Biochemist: The site on this NUDIX hydrolase poses a mixed chemical problem: hydrophobic side chains lie along its strands, while nearby loops and helices carry acidic and polar groups. A binder has to displace water without leaving those groups buried and unpartnered.

The target sequence is: MSTPEPFRPHVGVHLILIEAGRVLLLLRANTGFADGSWSVPGGCLDASETLPEGAAREAREELGIVIDPADLTFAGLCHHADPDGQARIGVFFAATRWVGEPVNAEPAKCDKIDWFALDDLPDDVVTYIRTGIDAYQHDQAFSLDGWQAQHIA

The starting design, a helical minibinder of 69 residues, is: SFDRDEVVELVKNPELMMELLQEMAEYVEEAYREGDEDLIEDAQEYFKELVEAYYEIYLELRAEAEAAQ

Here is the predicted structure of the unmutated complex.
Amino acid sequence: MSTPEPFRPHVGVHLILIEAGRVLLLLRANTGFADGSWSVPGGCLDASETLPEGAAREAREELGIVIDPADLTFAGLCHHADPDGQARIGVFFAATRWVGEPVNAEPAKCDKIDWFALDDLPDDVVTYIRTGIDAYQHDQAFSLDGWQAQHIA
Amino acid sequence: SFDRDEVVELVKNPELMMELLQEMAEYVEEAYREGDEDLIEDAQEYFKELVEAYYEIYLELRAEAEAAQ
């Protein structure tokens, strides 16, 4: 029995930032999850904020840019199971306009940021992030990741 | 689709939205485990409609708050 805390919402917000057919990715470091893999900007939703506000907050914290929540577009929801069997929900938003130039604003948790062509993502993208980006590109509002490998019954 | 007053409550109470998303995720988990493709497809449509309605109402409430200033 290794659940010392009550179950907490595992809802994350994620940003698919698009510029000239490329998506911005961050190389994770020192986060405790999937370090060494590419992800998109994002993080856990705070209990006191709406989904679009949470996405905009993560963009400011991680990249130093300001995205008006009205400039976000719903890009999909991914229900994924991590290797420990914990199910999580990732809500993805897309944006093509913002104020500022993206920089690595959290270097203690991110080794670098870079732009990748949507049809040529690196091999080491976090799996549910790749699933969410692929779902967005195919207009799939809902996707699953990790269920066959980990979450049976 | 969704009743506007119910979606307004979800936008104003983020904890309720979190709980609803998790409840629906558990429902989809069972449908997936059972191999019930119809239920999975229904869940995809439901999630899409829910999040779209949520975002639309969020924008409406934000505009109303700004106009009241």

Structural biologist: Every structure, and every gain, loss or tie in binding, is a computational estimate rather than a measurement. Each design is compared with the reference, the best one so far, beginning with the starting sequence.

Biochemist: Briefly, what does Phe47Thr, in the binder's third helix, do to binding?

Structural biologist: Phe47 has no assignable contacts, because the starting design cannot be placed reliably on the target. The mutation improves predicted binding and is carried forward. Thr47 rests against target Leu77 and Phe142, so perhaps a smaller side chain lets the helix settle where the ring does not.

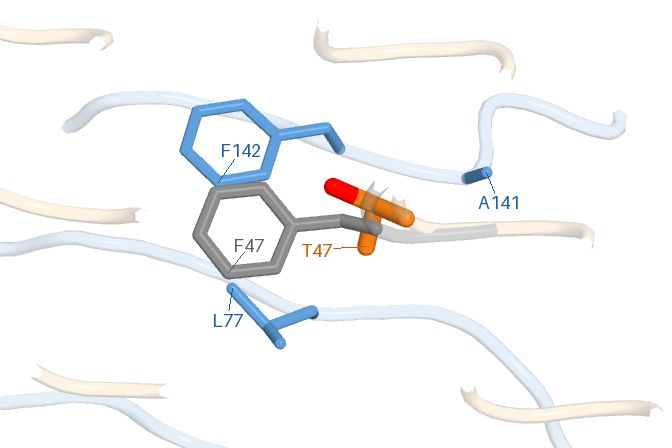
Phe47Thr with target Leu77, Ala141 and Phe142, showing the old side chain in gray, the new one in orange and target residues in blue. Dashes in these pictures mark polar contacts in a single prediction; some don't hold up in repeat predictions, and the text doesn't count them.

Biochemist: In helix 2, binder Gln22 grazes target Pro9 and Ile89, and binder Ala25 sits against target His79 and Ile89. Is Gln22Ile with Ala25Ile predicted to improve on the reference?

Structural biologist: No, it is a large step backward, with no dependable binding arrangement. A branched isoleucine may crowd the space that alanine occupies, though either mutation could be responsible.

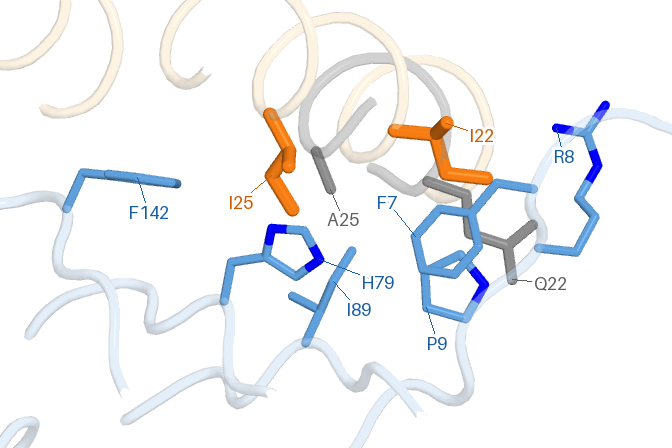
Gln22Ile and Ala25Ile near target Pro9, His79, Ile89 and Phe142.

Biochemist: Binder Glu34, in helix 2, has no lasting contact with the target. Would Glu34Asn be worth keeping?

Structural biologist: Not especially; predicted binding barely changes, and the reference stands. Asn34 finds no steady partner either, which probably explains the indifference. Elsewhere, binder Gln44 gains a hydrogen bond to the backbone of target Ala141, without evident benefit.

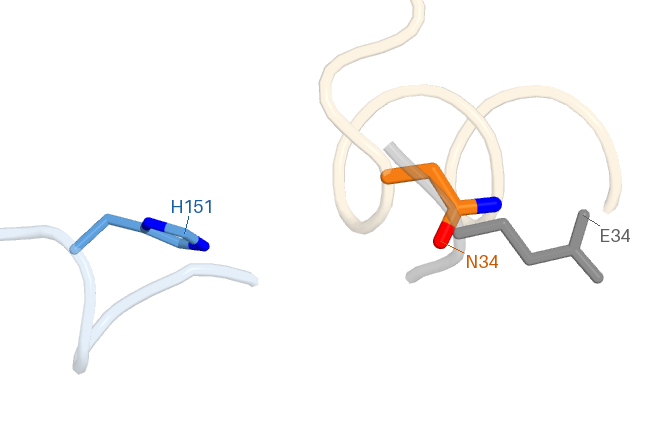
Glu34Asn shown with target His151.

Biochemist: Binder Pro14, in helix 2, touches target Ser48 and Glu49, while binder Lys48, in helix 3, touches target Ala141. Rate Pro14Lys with Lys48Asn as positive, negative or null for affinity.

Structural biologist: Strongly negative, by prediction. The binder no longer has a well-defined position. Proline's rigid ring may shape the start of helix 2, and asparagine lacks lysine's reach, but the two effects cannot be separated.

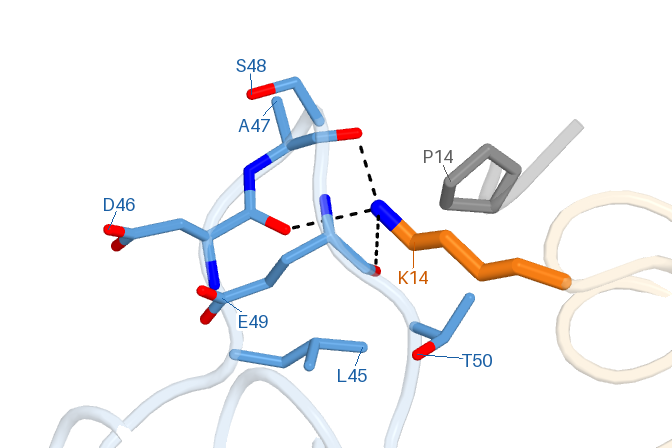
Pro14Lys beside the target segment from Leu45 to Thr50.

Biochemist: Binder Tyr32, in helix 2, leans on target Leu144. Should I prioritize Tyr32Trp when choosing binders to make?

Structural biologist: No, deprioritize it; predicted binding falls. The complex is too uncertain to assign new contacts. The larger indole may fit poorly here, or the tyrosine hydroxyl may be missed.

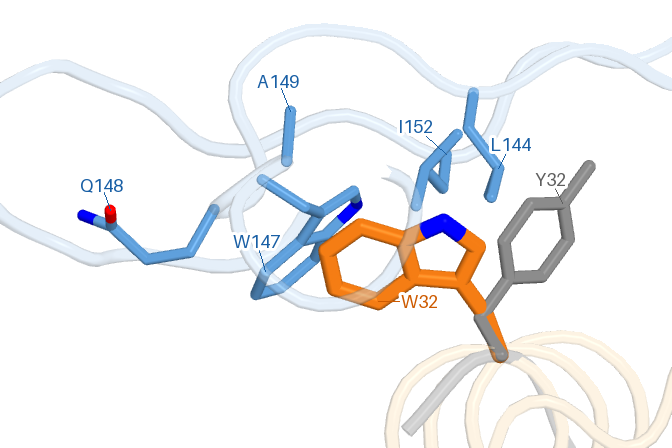
Tyr32Trp, overlaid on the reference's pose, with target Leu144, Trp147, Gln148 and Ala149.

Biochemist: Binder Val51, in helix 3, contacts target Phe74. Is complex formation favoured or disfavoured by Val51Tyr?

Structural biologist: Greatly favoured in the predictions, so Tyr51 joins Thr47 in the reference. The tyrosine reaches target Leu51 and Phe93 as well as Phe74, probably covering a hydrophobic patch that valine is too short to span. Binder Glu29 also picks up target His79, binder Tyr32 meets target Phe142, and binder Gln44 hydrogen-bonds to the backbone of target Ala141, though binder Lys48 loses touch with that alanine.

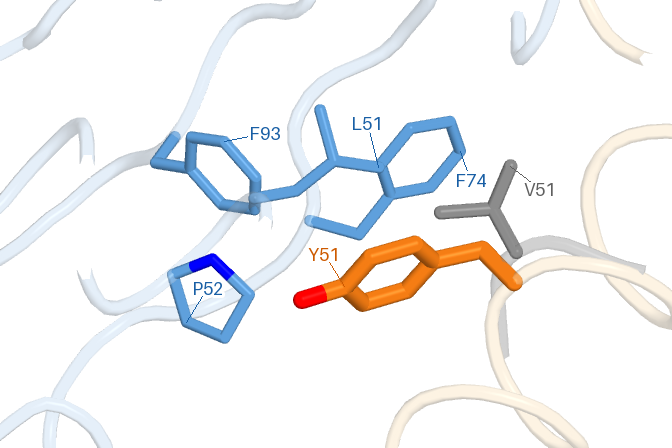
Val51Tyr with target Leu51, Pro52, Phe74 and Phe93.

Biochemist: Binder Leu21, in helix 2, lies against target Leu51 and Leu77. In brief, how does Leu21Ile affect binding?

Structural biologist: It severely impairs predicted binding. Ile21 keeps target Leu77 but trades Leu51 for Ile89, and binder Glu15, Glu29 and Tyr32 lose contacts. Since the side chains are isomers, shape is the likely cause: isoleucine branches next to the backbone, which changes its reach and suits a helix less well.

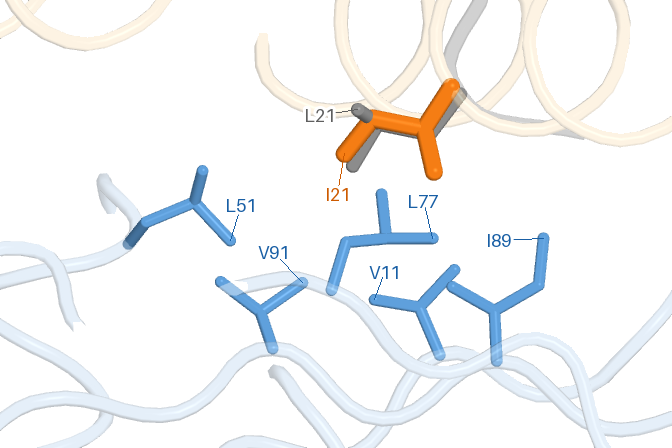
Leu21Ile among target Val11, Leu51, Leu77, Ile89 and Val91.

Biochemist: Binder Arg33, in helix 2, only brushes target His151. Is Arg33Glu, combined with the same Leu21Ile, an improvement on the reference?

Structural biologist: No, it is predicted to be much weaker. Ile21 now touches target Ile89 alone, Glu33 has no stable partner, and binder Pro14 and Glu15 lose contacts with the target loop around Ala47, although binder Thr47 regains target Leu77. Leu21Ile could account for the decline by itself, and the charge reversal offers no rescue.

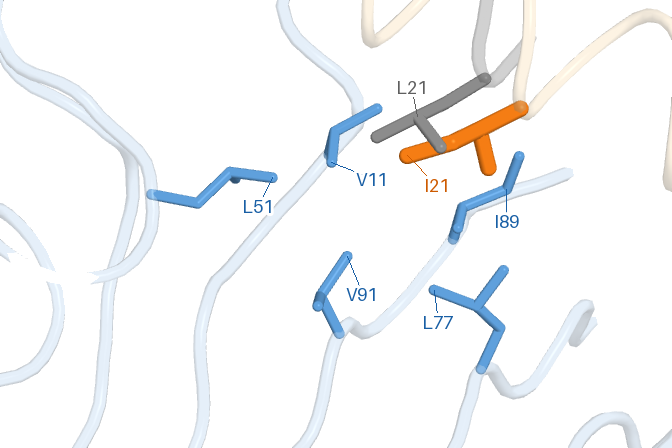
Leu21Ile in the paired design, with target Leu51, Leu77 and Ile89.

Biochemist: Binder Ala25 now nestles among target His79, Ile89 and Phe142. If Ala25Asp were adopted, would it be worth keeping?

Structural biologist: No, computed binding declines sharply, and no credible complex emerges. Stripping water from a carboxylate in this largely nonpolar spot would be costly. The earlier design containing Ile25 is also consistent with limited room here.

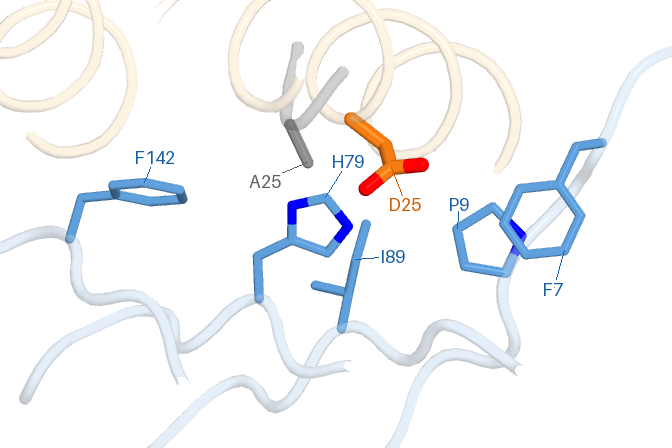
Ala25Asp facing target His79, Ile89 and Phe142.

Biochemist: Binder Arg62, late in helix 3, forms a salt bridge with target Asp68. How would you rate Arg62Tyr for affinity?

Structural biologist: Very negative, according to the prediction, and the binder's placement becomes unreliable. Neutral tyrosine cannot replace the charge pair, which may hold this end of the helix against the target.

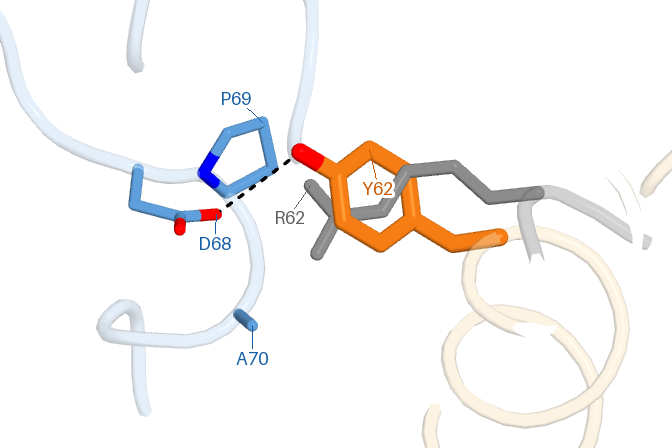
Arg62Tyr near target Asp68, Pro69 and Ala70.

Biochemist: The binder's own Val11, in helix 1, makes only glancing contact with target Thr50. Does Val11Gln deserve priority?

Structural biologist: No; expected binding falls steeply, leaving no trustworthy arrangement. So faint a contact does not explain the loss. Valine might support the binder's own fold, but that is conjecture.

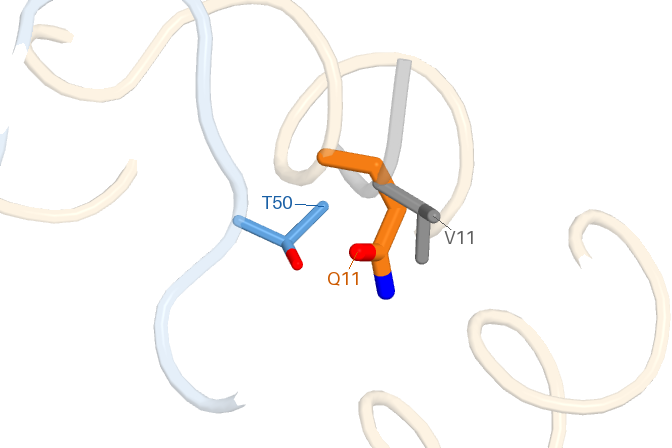
Binder mutation Val11Gln with target Thr50.

Biochemist: Binder Tyr51 covers target Leu51, Phe74 and Phe93, and binder Arg62 pairs with target Asp68. Do Tyr51Phe and Arg62Asn together favour or disfavour the complex?

Structural biologist: They strongly disfavour it in the model, and the binder shifts. Phe51 meets target Phe74 and Leu77, while Asn62 has no consistent partner. Binder Gln22 gains hydrogen bonds to target His10, but binder Pro14, Glu15 and Met17 lose contacts. The missing salt bridge is a plausible cause, given Arg62Tyr, though removing the hydroxyl may also matter.

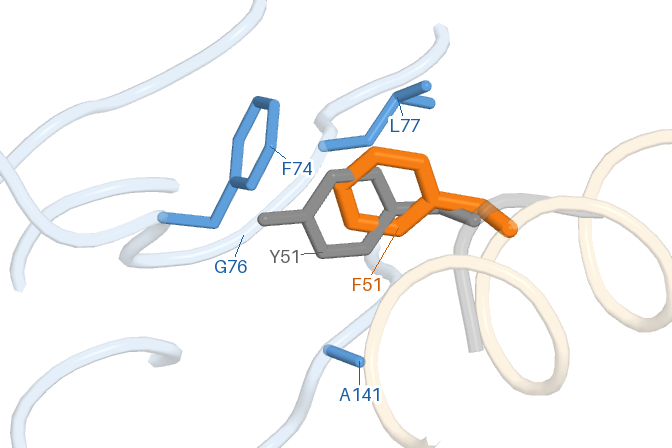
Tyr51Phe, with the reference binder overlaid on the new pose, near target Phe74, Gly76, Leu77 and Ala141.

Biochemist: Binder Gln44, in helix 3, hydrogen-bonds to the target backbone at Ala141 and Phe142 and lies against the latter. Binder Tyr51 still occupies its hydrophobic patch. Is Gln44Asn with Tyr51Met predicted to be an improvement?

Structural biologist: Yes, and both enter the reference. The shorter Asn44 preserves those interactions, while Met51 keeps target Leu51 and Phe74 but gives up Phe93. Binder Met24 gains target Phe142, and binder Tyr32 exchanges that residue for target Trp147 and Ala149. A compact amide and a flexible hydrophobic chain may let the helices seat better, but neither mutation can be credited alone.

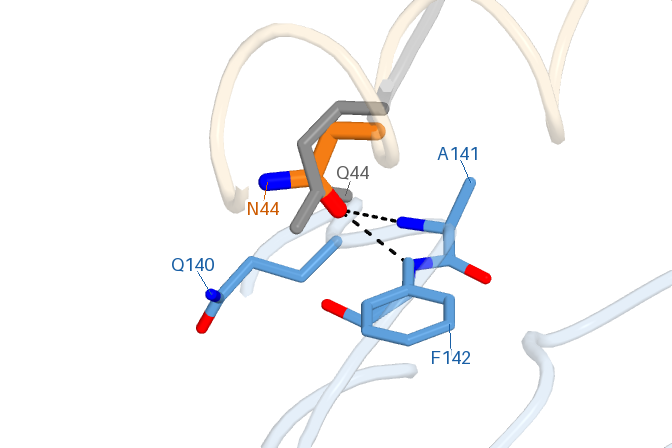
Gln44Asn alongside target Gln140, Ala141 and Phe142.

Biochemist: Binder Gln22 now touches target Pro9 and Ile89 and hydrogen-bonds to the Pro9 backbone. Binder Glu29, also in helix 2, rests on target His79 and Trp147. Would Gln22Arg with Glu29Lys be worth adopting?

Structural biologist: No, predicted binding declines. Arg22 retains the packing without the hydrogen bond, and Lys29 adds target Leu144. Despite new contacts with target His79, binder Leu21, Met24 and Tyr32 lose target Leu77, Phe142 and Trp147, respectively. Those losses plausibly outweigh the gains.

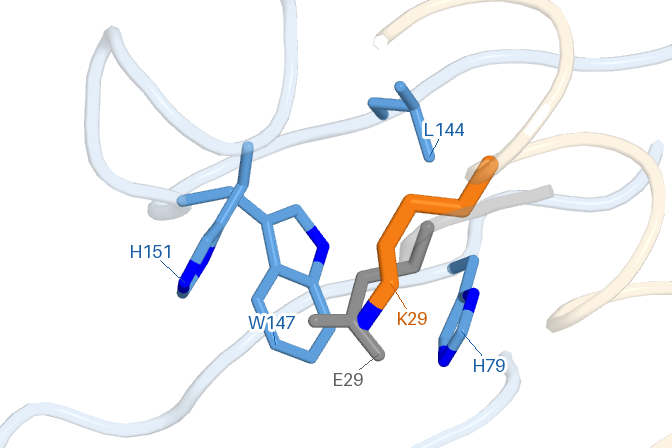
Glu29Lys in the paired design, with target His79, Leu144, Trp147 and His151.

Biochemist: Binder Tyr32 now spans target Leu144, Trp147, Gln148 and Ala149. Is Tyr32Gln positive, negative or null for affinity?

Structural biologist: Markedly negative, as modelled. Gln32 retains only target Leu144. Binder Arg33 loses its backbone hydrogen bond to target Gln150, and binder Ile40 and Ala43 lose packing too. Since tryptophan also fares poorly, this loop seems to prefer a ring of tyrosine's size and character.

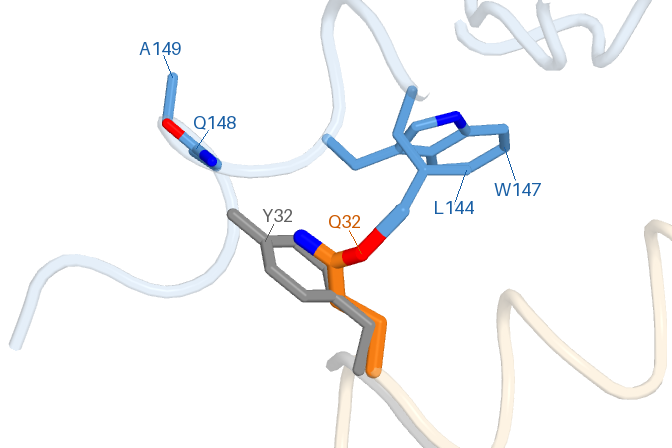
Tyr32Gln with target Leu144, Trp147, Gln148 and Ala149.

Biochemist: Should I prioritize Glu29Lys alone, replacing the glutamate beside target His79 and Trp147?

Structural biologist: No; predicted binding drops greatly. Lys29 again keeps both partners and adds target Leu144, while binder Leu21 loses target Leu77 and binder Tyr32 loses target Trp147 and Ala149. Lysine appears to unsettle the surrounding packing, and the milder loss in the paired design suggests that Arg22 partly compensates there.

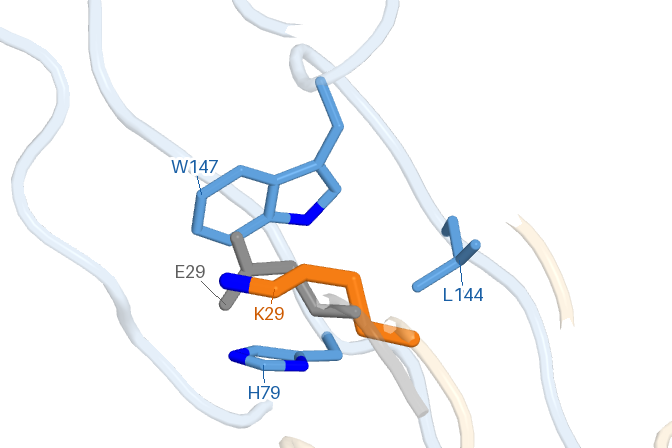
Glu29Lys with target His79, Leu144 and Trp147.

Biochemist: Binder Leu21 contacts target Leu77 in this reference. Is complex formation favoured or disfavoured by Leu21Phe?

Structural biologist: Heavily disfavoured in the predictions. Phe21 reaches target Ile89 and Val91 as well as Leu77, but binder Pro14 and Glu15 lose target Ala47 as contacts rearrange along helix 2. The ring probably displaces the helix, so touching more residues locally need not improve the overall fit.

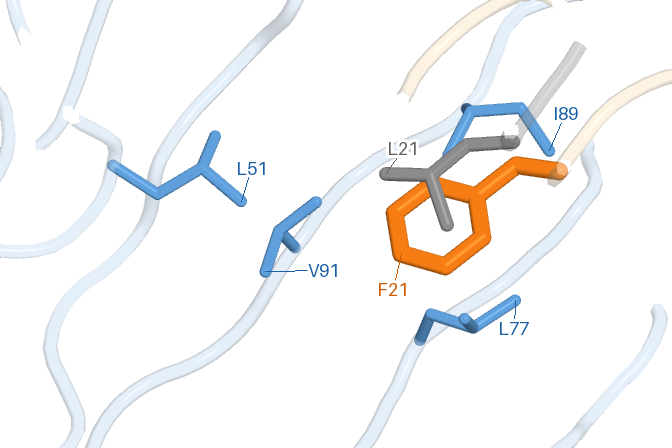
Leu21Phe among target Leu51, Leu77, Ile89 and Val91.

Biochemist: Which design is best overall?

Structural biologist: The one carrying Gln44Asn, Phe47Thr and Val51Met. It is predicted to bind far better than the start, through a confidently modelled interface on helices 2 and 3.

Its sequence is: SFDRDEVVELVKNPELMMELLQEMAEYVEEAYREGDEDLIEDANEYTKELMEAYYEIYLELRAEAEAAQ

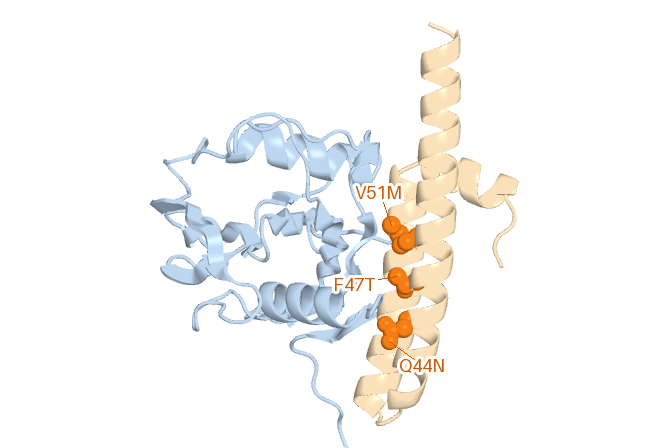
The final complex, with the target pale blue, the binder pale orange and side chains that differ from the start as orange spheres.

Biochemist: What does this target want from a binder?

Structural biologist: The predictions favour a closely fitted, mostly hydrophobic centre. That means binder leucine at 21 against target Leu77, alanine at 25 among target His79, Ile89 and Phe142, and a small residue such as threonine at 47. Binder position 51 benefits from more reach than valine offers, with methionine or tyrosine spanning target Leu51 and Phe74.

Around that centre, they favour a binder amide at 44 for the target backbone at Ala141 and Phe142, tyrosine at 32 against the target's Trp147 loop, and arginine at 62 opposite target Asp68. Binder Tyr54, Tyr55 and Tyr58 also gather around target Pro52, though no mutation tests them.

The predictions argue against isoleucine or phenylalanine at binder position 21, aspartate and probably bulk at 25, lysine at 29, tryptophan or glutamine at 32, and losing the charge at 62. They also support keeping binder Val11 and, less certainly because they change together, Pro14 and Lys48.